# Side-chain replacements in a minibinder against a lactadherin-like protein

Target, a lactadherin-like protein from Valvatida: MKQAMRERLRRCPERMVLGPNEKRQRLVDVEDGPTEPGPTTVESLTPMGDSTTPKTLTESEPTTFECAKPMPLGTEDGTIPDERFSASSSYPSTCCPAKAARLNGNLRWAPATDPDSWIEVDLGESTVVSGVITQGDTYSNLFYVTNYKVAYQKQPSSDLLHVTDGNGNIKMFTANTDNTTPVTNLFDENVLATVVRIEPIAWSGGVRLRLELLGCRRD

Starting minibinder, 90 residues: SKKELLEQFAEDLKPIFDFLRKKLGISKENAEEILARVLIVFIRLVRRGRSLEAIHFGLAREGEDAFEKLGLSSKAYNEFMAFVKEELEK

The predicted pose of the binder on its target:
Amino acid sequence: MKQAMRERLRRCPERMVLGPNEKRQRLVDVEDGPTEPGPTTVESLTPMGDSTTPKTLTESEPTTFECAKPMPLGTEDGTIPDERFSASSSYPSTCCPAKAARLNGNLRWAPATDPDSWIEVDLGESTVVSGVITQGDTYSNLFYVTNYKVAYQKQPSSDLLHVTDGNGNIKMFTANTDNTTPVTNLFDENVLATVVRIEPIAWSGGVRLRLELLGCRRD
Amino acid sequence: SKKELLEQFAEDLKPIFDFLRKKLGISKENAEEILARVLIVFIRLVRRGRSLEAIHFGLAREGEDAFEKLGLSSKAYNEFMAFVKEELEK
């Protein structure tokens, strides 16, 4: 059946699939998803001018960000509006756009192509982010993300950075083992971010994702 | 065009149709809708030379949307996908 069916399908006219009165429809194939460069730090060489200013003057940024009581940042309760969600792709269906990825919601995000997919949340302001809560599919117990990385931008157009472990390596988080039970992952060190990106690395069945962010807003 | 497609591949679809009807108890109308949607995706992916894994993922997404929109249970969907995966590997 497998080979015989493949041969019959190769010979099937395109008209049979589109119907006699339908215009030829361009199917958007997501194989050509955005080719974003990986996280890059563009390191300038140290300026050669050593003429005056010691670095010890007082304008240092904090290297740690305090958040004693991380709180949900607002995907679940709607504080973060729909337009602040974006993704590498979404399966073309009402089930599955980026804005559907609210924790405990009735829908979920699903990319059109699982490898190299990502979902982003724009927090609208610079926010201390302490962790992520994830869930899988709302419909089928086959689908959930088992591992992901977290990237972020300090400002919406700045370089993409990755959340690291205590040794400076990119942290690979262990995530869900079923589709419904929320899994909380706290960062080893808080980050200051305006945009947070979840990058699935491994999954059962296929990528389906709902999420919440944890942190502390400055106000 | 959905009717024509189902008629052209009726013999090939019979095992899956019978599974939907007899094992899962799904109505004829719903079984035909599921199969038409899934078959269109299958044909497109096969013609593009996609891997078996990519075909399976495409069928899983289209099948899930079809079952969910028809108000069918996720248990039935899971059984359907297990059956389809086995049939594709033959």

The four-helix binder starts out across two regions of the target. Helices 1 and 2 meet the N-terminal region, including target M5, R8 and L9 and the acidic D29 and E31. Helices 3 and 4 cover a loop-rich surface where target Y91, Y139 and F143 lie among the charged R108, D114 and R208.

All structures and outcomes here are computed predictions, with no experimental measurement behind them. Each trial modifies the best design so far, called the parent, and is compared with it. Replacements are always in the binder.

## Trial 1: R61→M/E87→V

Predicted affinity falls. In the parent, R61 on helix 3 forms a salt bridge with target D114, hydrogen-bonds to the backbone of target A112 and rests against target Y91. Methionine keeps only the Y91 contact. Binder position 87 has no stable contact in either form, so the lost polar interactions are the likelier cause, though the pair leaves that unproven.

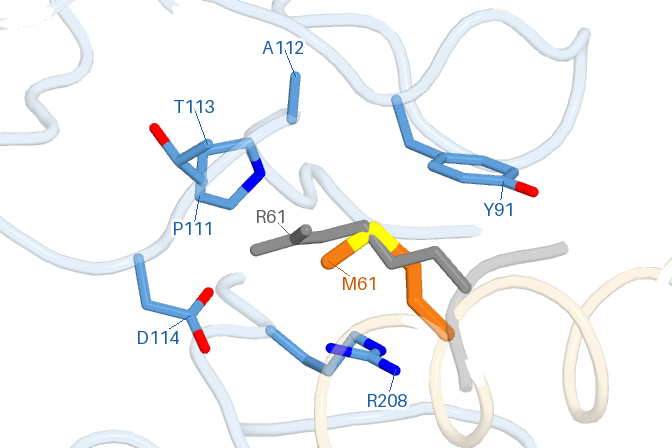
R61→M, with the old side chain in gray, the new one in orange and target residues including Y91, A112 and D114 in blue. Here and below, any dashes link polar atoms that lie close in one sampled model; the text follows the consensus of the predictions, so the two can differ.

## Trial 2: F57→I/F67→L

The variant ranks far worse, and the model cannot place it reliably. On helix 3 of the parent, F57 grazes target D114, W203 and G205, while F67 lies against target Y139. Both replacements stay hydrophobic, which suggests that ring size or shape matters at one or both positions, for the interface or for the binder's own fold.

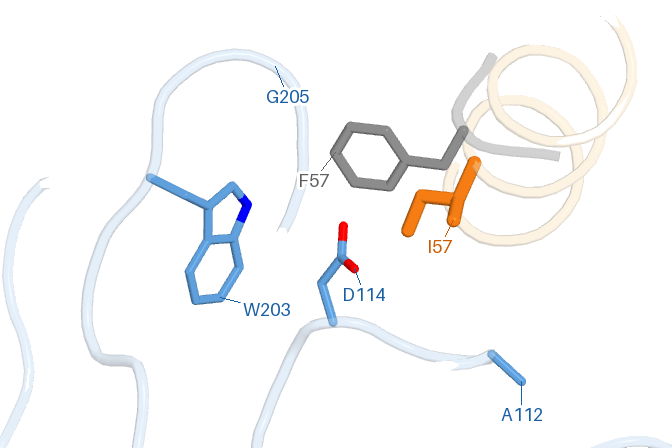
F57→I, overlaid on the parent's pose, with target A112, D114, W203 and G205.

## Trial 3: A60→E

Predicted binding is far weaker, with no dependable bound arrangement. The parent's A60, on helix 3, sets its methyl group against target F143. Glutamate probably needs more room than this spot offers, and it would bring a charge up against a nonpolar ring.

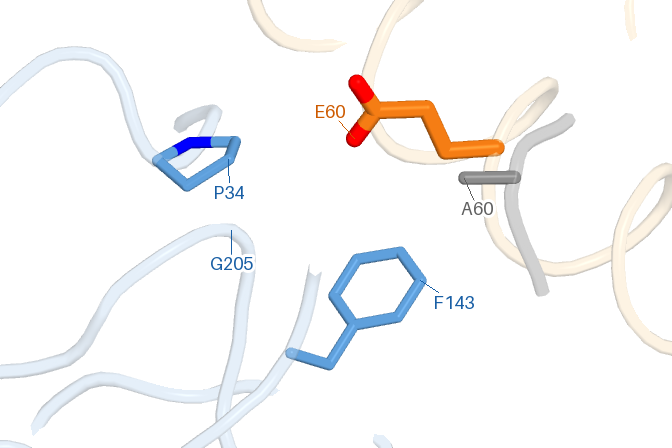
A60→E with target P34, F143 and G205.

## Trial 4: F67→R/K90→T

By the model, this design is far less likely to bind, and its position on the target is uncertain. Binder F67 contacts target Y139 in the parent, whereas the terminal K90 only brushes target K2. A second large setback involving F67 points toward a need for its ring, although neither trial changes it alone.

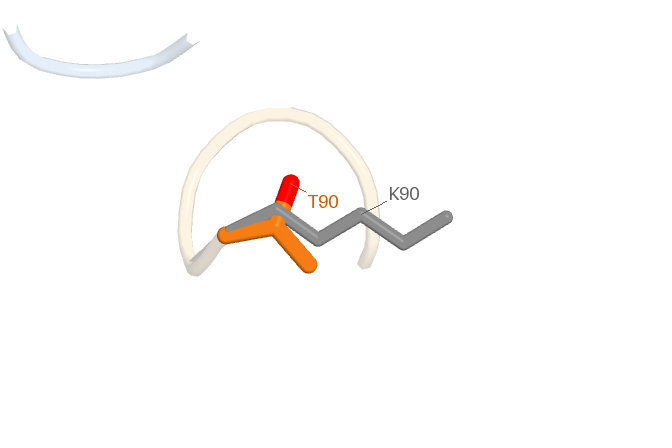
K90→T, overlaid on the parent's pose, with no target residue near enough to draw.

## Trial 5: S73→N/Y77→T

Predicted affinity falls sharply, leaving no trustworthy pose. Binder S73 hydrogen-bonds to target Y139 through its backbone, which asparagine could in principle still do. Y77, on helix 4, spreads over target Y139, S140 and F143. Threonine is too short to cover that surface and suits a helix less well, making it the more plausible culprit.

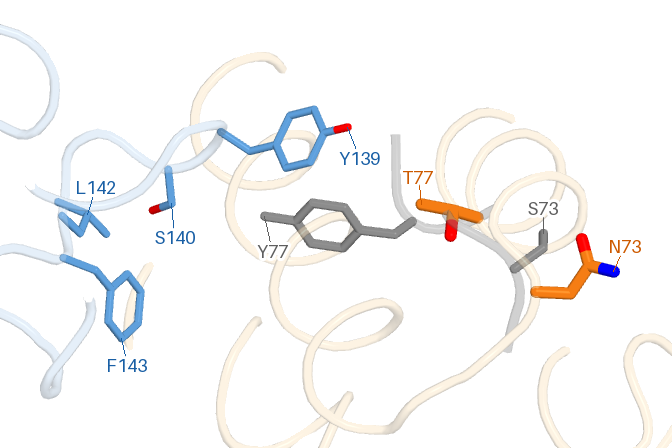
S73→N/Y77→T with target Y139, S140, L142 and F143.

## Trial 6: L39→E/R61→D

The pair is computed to be strongly unfavorable, and no well-defined complex emerges. Aspartate at binder position 61 would put a negative charge where arginine pairs with target D114, consistent with the milder decline when neutral methionine is tried. Binder L39 has no lasting target contact, but a charge there could also disturb the helical bundle.

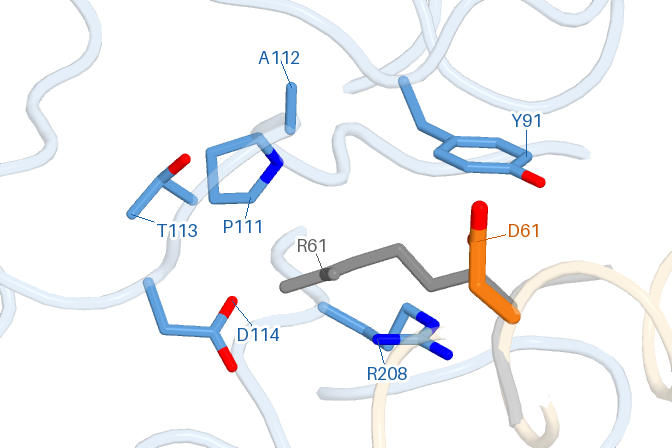
R61→D, overlaid on the parent's pose, with target residues including Y91, D114 and R208.

## Trial 7: I40→K/E64→Y

This variant ranks far worse and cannot be positioned with confidence. The parent's E64 forms salt bridges with target R108 and R208, which tyrosine cannot reproduce. Binder I40 makes a hydrophobic contact with target V17, a poor setting for a lysine charge. Either change could account for the result.

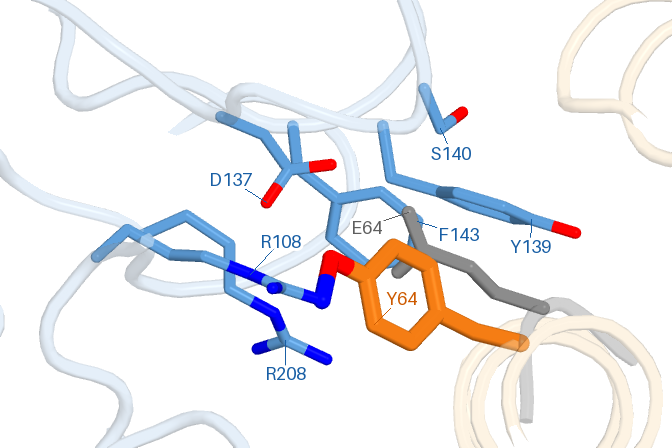
E64→Y with target residues including R108, Y139, F143 and R208.

## Trial 8: E53→K

Predicted affinity rises sharply, and this design becomes the parent. E53, on helix 3, has no persistent target contact, and lysine only just reaches target D32. Elsewhere, binder H56 now meets target L142, and binder Y77 hydrogen-bonds to target S140. Binder R61 trades target Y91 and A112 for F143, while binder E62 loses its hydrogen bond to target Y91.

So light a touch at position 53 hardly explains the size of the gain. The charge reversal may suit the target's acidic stretch of D29, E31 and D32 at longer range, letting helix 3 settle differently.

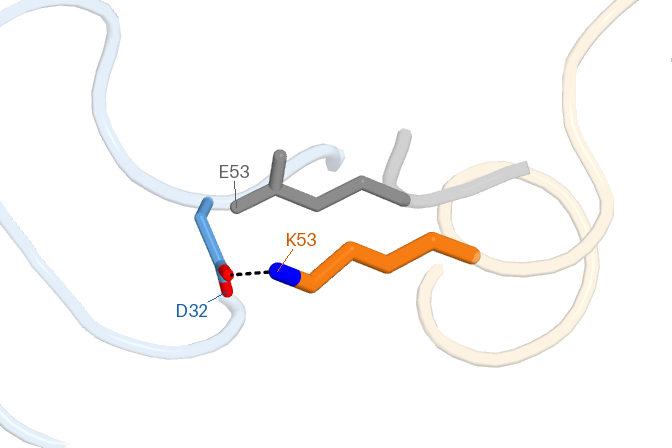
E53→K with target D32.

## Trial 9: I43→L/Y77→E

The model finds binding far less likely and gives no reliable pose. Binder I43 sits against target L9 and V17, and leucine preserves its chemistry while altering its shape. Glutamate at position 77 is the more drastic change, removing a tyrosine that covers target Y139 and hydrogen-bonds to target S140. As in trial 5, Y77 is implicated but not isolated.

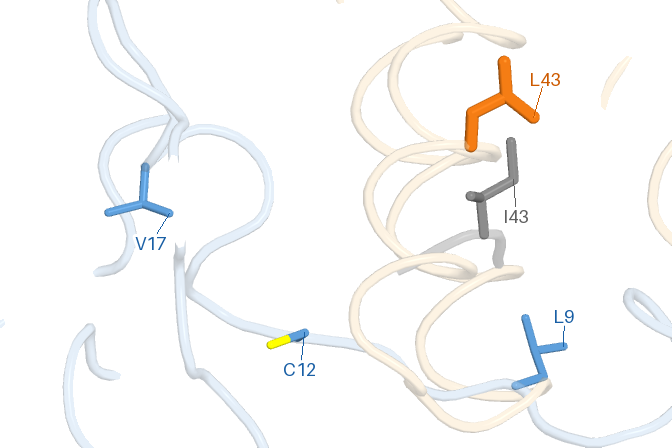
I43→L with target L9, C12 and V17.

## Trial 10: A10→E/K53→E

Predicted binding is much weaker. Neither glutamate holds a target contact. Binder R61 moves from target F143 back to Y91, and the hydrogen bonds from binder Y77 to target S140 and from binder N78 to the target Y139 backbone disappear. This partial reversal of trial 8 supports the value of K53, though A10→E may add to the loss.

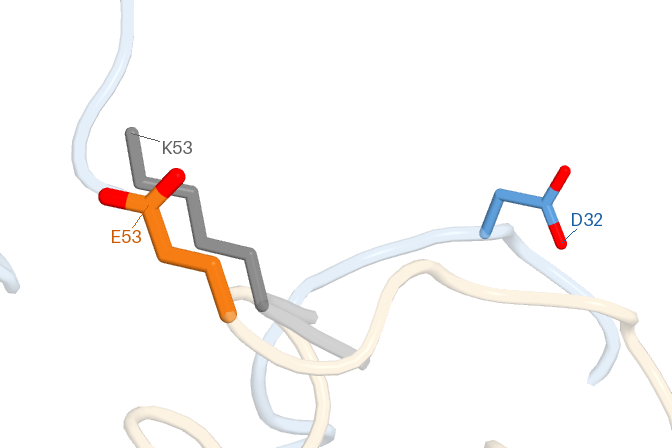
K53→E with target D32.

## Trial 11: L72→M

The design ranks far worse. Position 72, in the loop between helices 3 and 4, keeps its backbone hydrogen bond to target Y139. Around it, however, binder E64 loses target F143, binder F67 loses target Y139, and binder E68 loses its salt bridge to target R108. New contacts, including some with target M1 and M5, do not compensate. Leucine may brace the end of helix 3 better than the more flexible methionine.

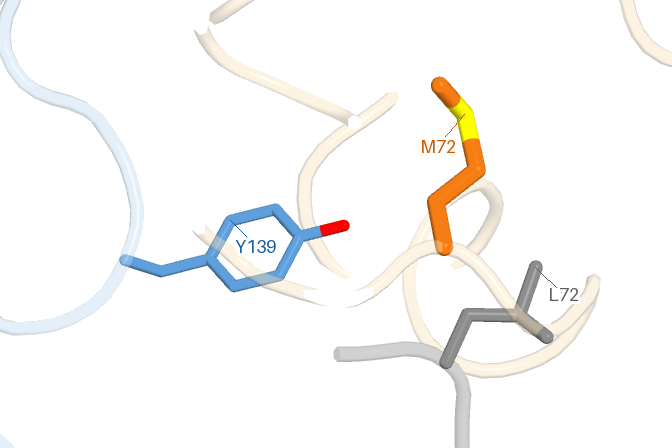
L72→M with target Y139.

## Trial 12: N78→W

Predicted affinity falls steeply. N78, on helix 4, hydrogen-bonds to the backbone at target Y139 and N141. Tryptophan retains the Y139 bond and still touches N141, but no longer bonds to it. A small polar side chain seems to fit this target loop better, although the modest contact change only partly explains so large a drop.

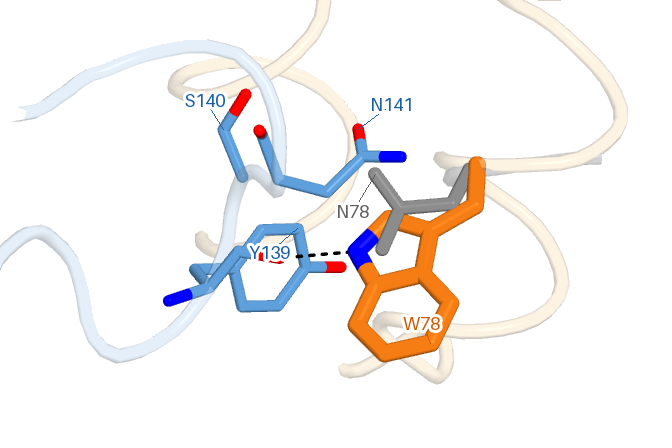
N78→W with target Y139, S140 and N141.

## Trial 13: F9→Y/E68→W

Predicted binding is stronger, and both replacements join K53 in the parent. On helix 3, E68 gives up its salt bridge with target R108, while W68 lies against target C95, L107 and Y139. On helix 1, the ring at position 9 moves from target R8 and L9 to M5 and L9.

The whole binder shifts, bringing its I16 onto target M1 and its F42 onto target R6. Covering a nonpolar patch with the large indole ring is a reasonable explanation, but its effect cannot be separated from that of Y9.

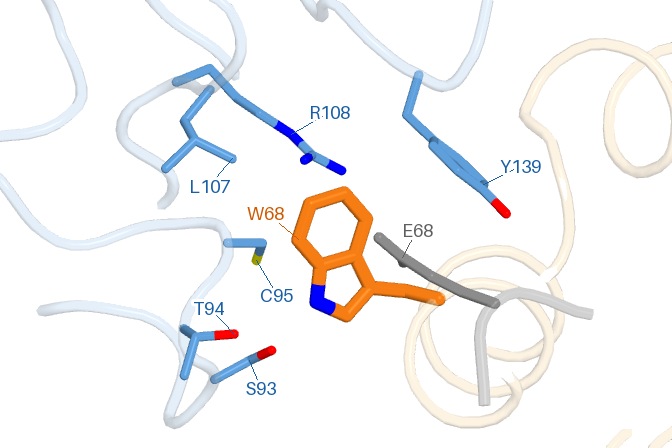
E68→W with target residues including C95, L107, R108 and Y139.

## Trial 14: R44→K

The ranking is essentially unchanged, so the parent stays. R44, on helix 2, rests against target E31, whereas lysine only skims target E31 and D32. Binder L52 also loses contact with target R6. Neither lost contact appears to contribute much.

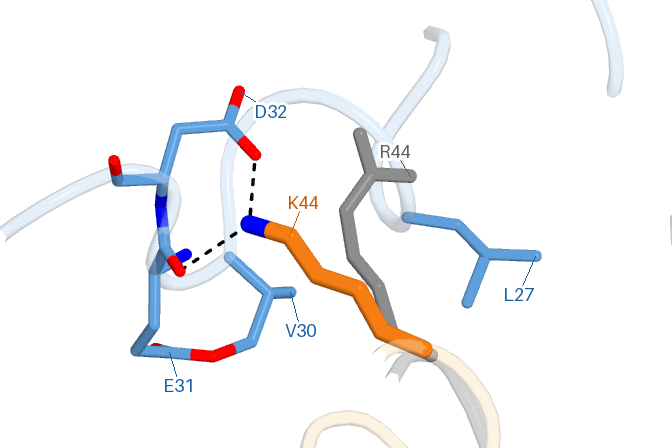
R44→K with target L27, V30, E31 and D32.

## Trial 15: S51→N/E64→D

This pair is computed to be unfavorable. D64 keeps the salt bridges to target R108 and R208 but, one methylene shorter, no longer lies against target Y139 and F143. Binder loop position 51 loses its hydrogen bond to target E36, and the pose moves. Glutamate's length may therefore matter as well as its charge, though S51→N could share the blame.

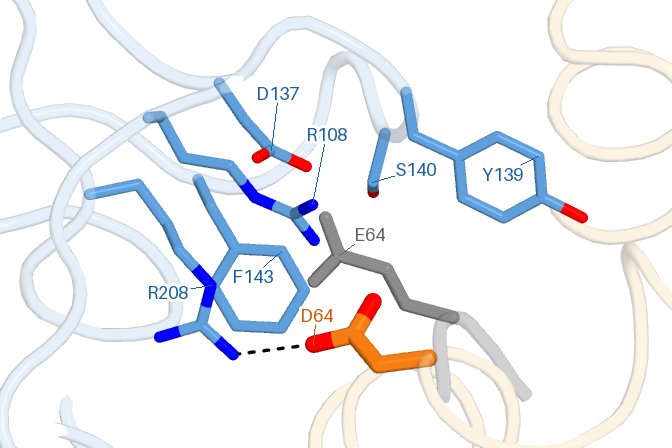
E64→D with target residues including R108, Y139, F143 and R208.

## Trial 16: R44→H/V46→E

Predicted affinity holds about level, and the parent is kept. H44 loses the contact with target E31. V46, also on helix 2, touches target R6 and L9, while glutamate leaves L9 and forms salt bridges with target R6 and R10. The binder repositions, giving up contacts with target M1 and M5 and gaining others with R8, C12 and M16. The new charge pairs may simply offset lost packing.

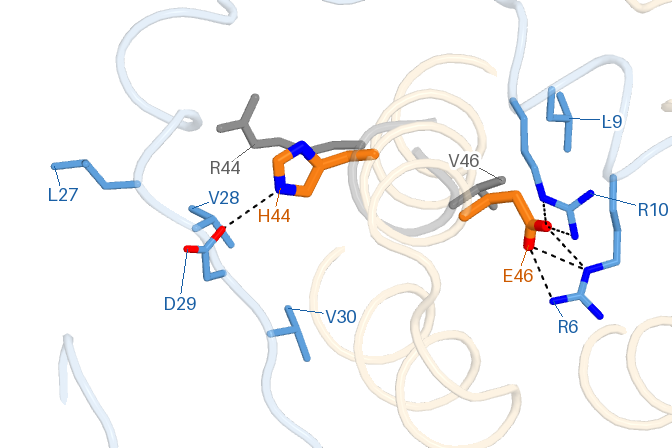
R44→H/V46→E with target residues including R6, L9, R10 and D29.

## Trial 17: F42→Y/I43→E

The variant is about as likely to bind as the parent, by the model, and is not carried forward. Y42 preserves the contacts with target M1, M5, R6 and L9 and adds a hydrogen bond to the M1 backbone. E43 still touches target L9 and also reaches target M16. This face of helix 2 seems to tolerate polar groups, unless the replacements have opposing effects.

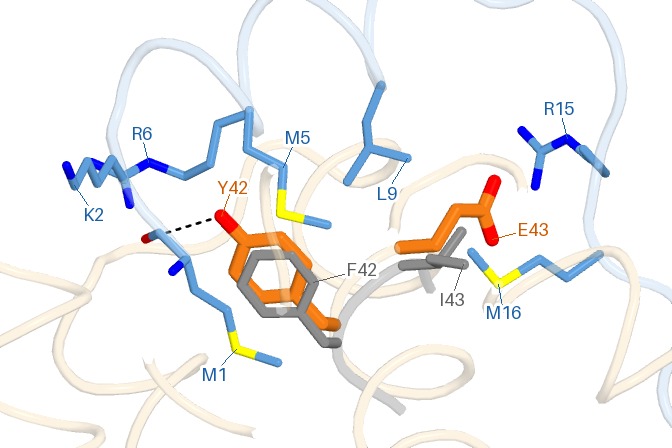
F42→Y/I43→E with target residues including M1, M5, R6, L9 and M16.

## The resulting design

The best design carries F9→Y/E53→K/E68→W. It ranks far better than the start, and its interface is predicted with confidence.

Final sequence: SKKELLEQYAEDLKPIFDFLRKKLGISKENAEEILARVLIVFIRLVRRGRSLKAIHFGLAREGEDAFWKLGLSSKAYNEFMAFVKEELEK

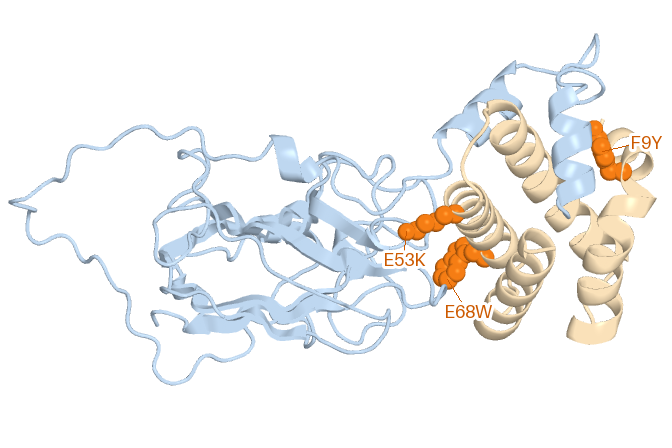
The final complex, with the target in pale blue, the binder in pale orange and the side chains of F9→Y/E53→K/E68→W as orange spheres.

## What this target wants from a binder

The predictions favor a close fit of helices 3 and 4 around target Y139 to F143. On the binder, that means a small residue at 60, asparagine at 78 and leucine at 72 in the connecting loop. Paired replacements also suggest keeping aromatic rings at 67 and 77, and placing tryptophan at 68 to reach target C95 and L107.

The favored charges complement the target. Lysine at binder position 53, near target D32, gives the clearest gain. Arginine at 61 pairs with target D114, and glutamate at 64 bridges to target R108 and R208 while reaching the neighboring rings.

Against the target's N-terminal helix, binder Y9, F42, I43 and V46 supply mostly nonpolar packing. Helix 2 appears more forgiving here and at position 44, but added salt bridges or hydrogen bonds bring no net predicted gain in the combinations tried.

The predictions argue most directly against glutamate at binder positions 53 and 60, methionine at 72 and tryptophan at 78. With less certainty, they also disfavor removing the rings at 57, 67 or 77, neutralizing or reversing the charge at 61, and shortening or neutralizing the glutamate at 64.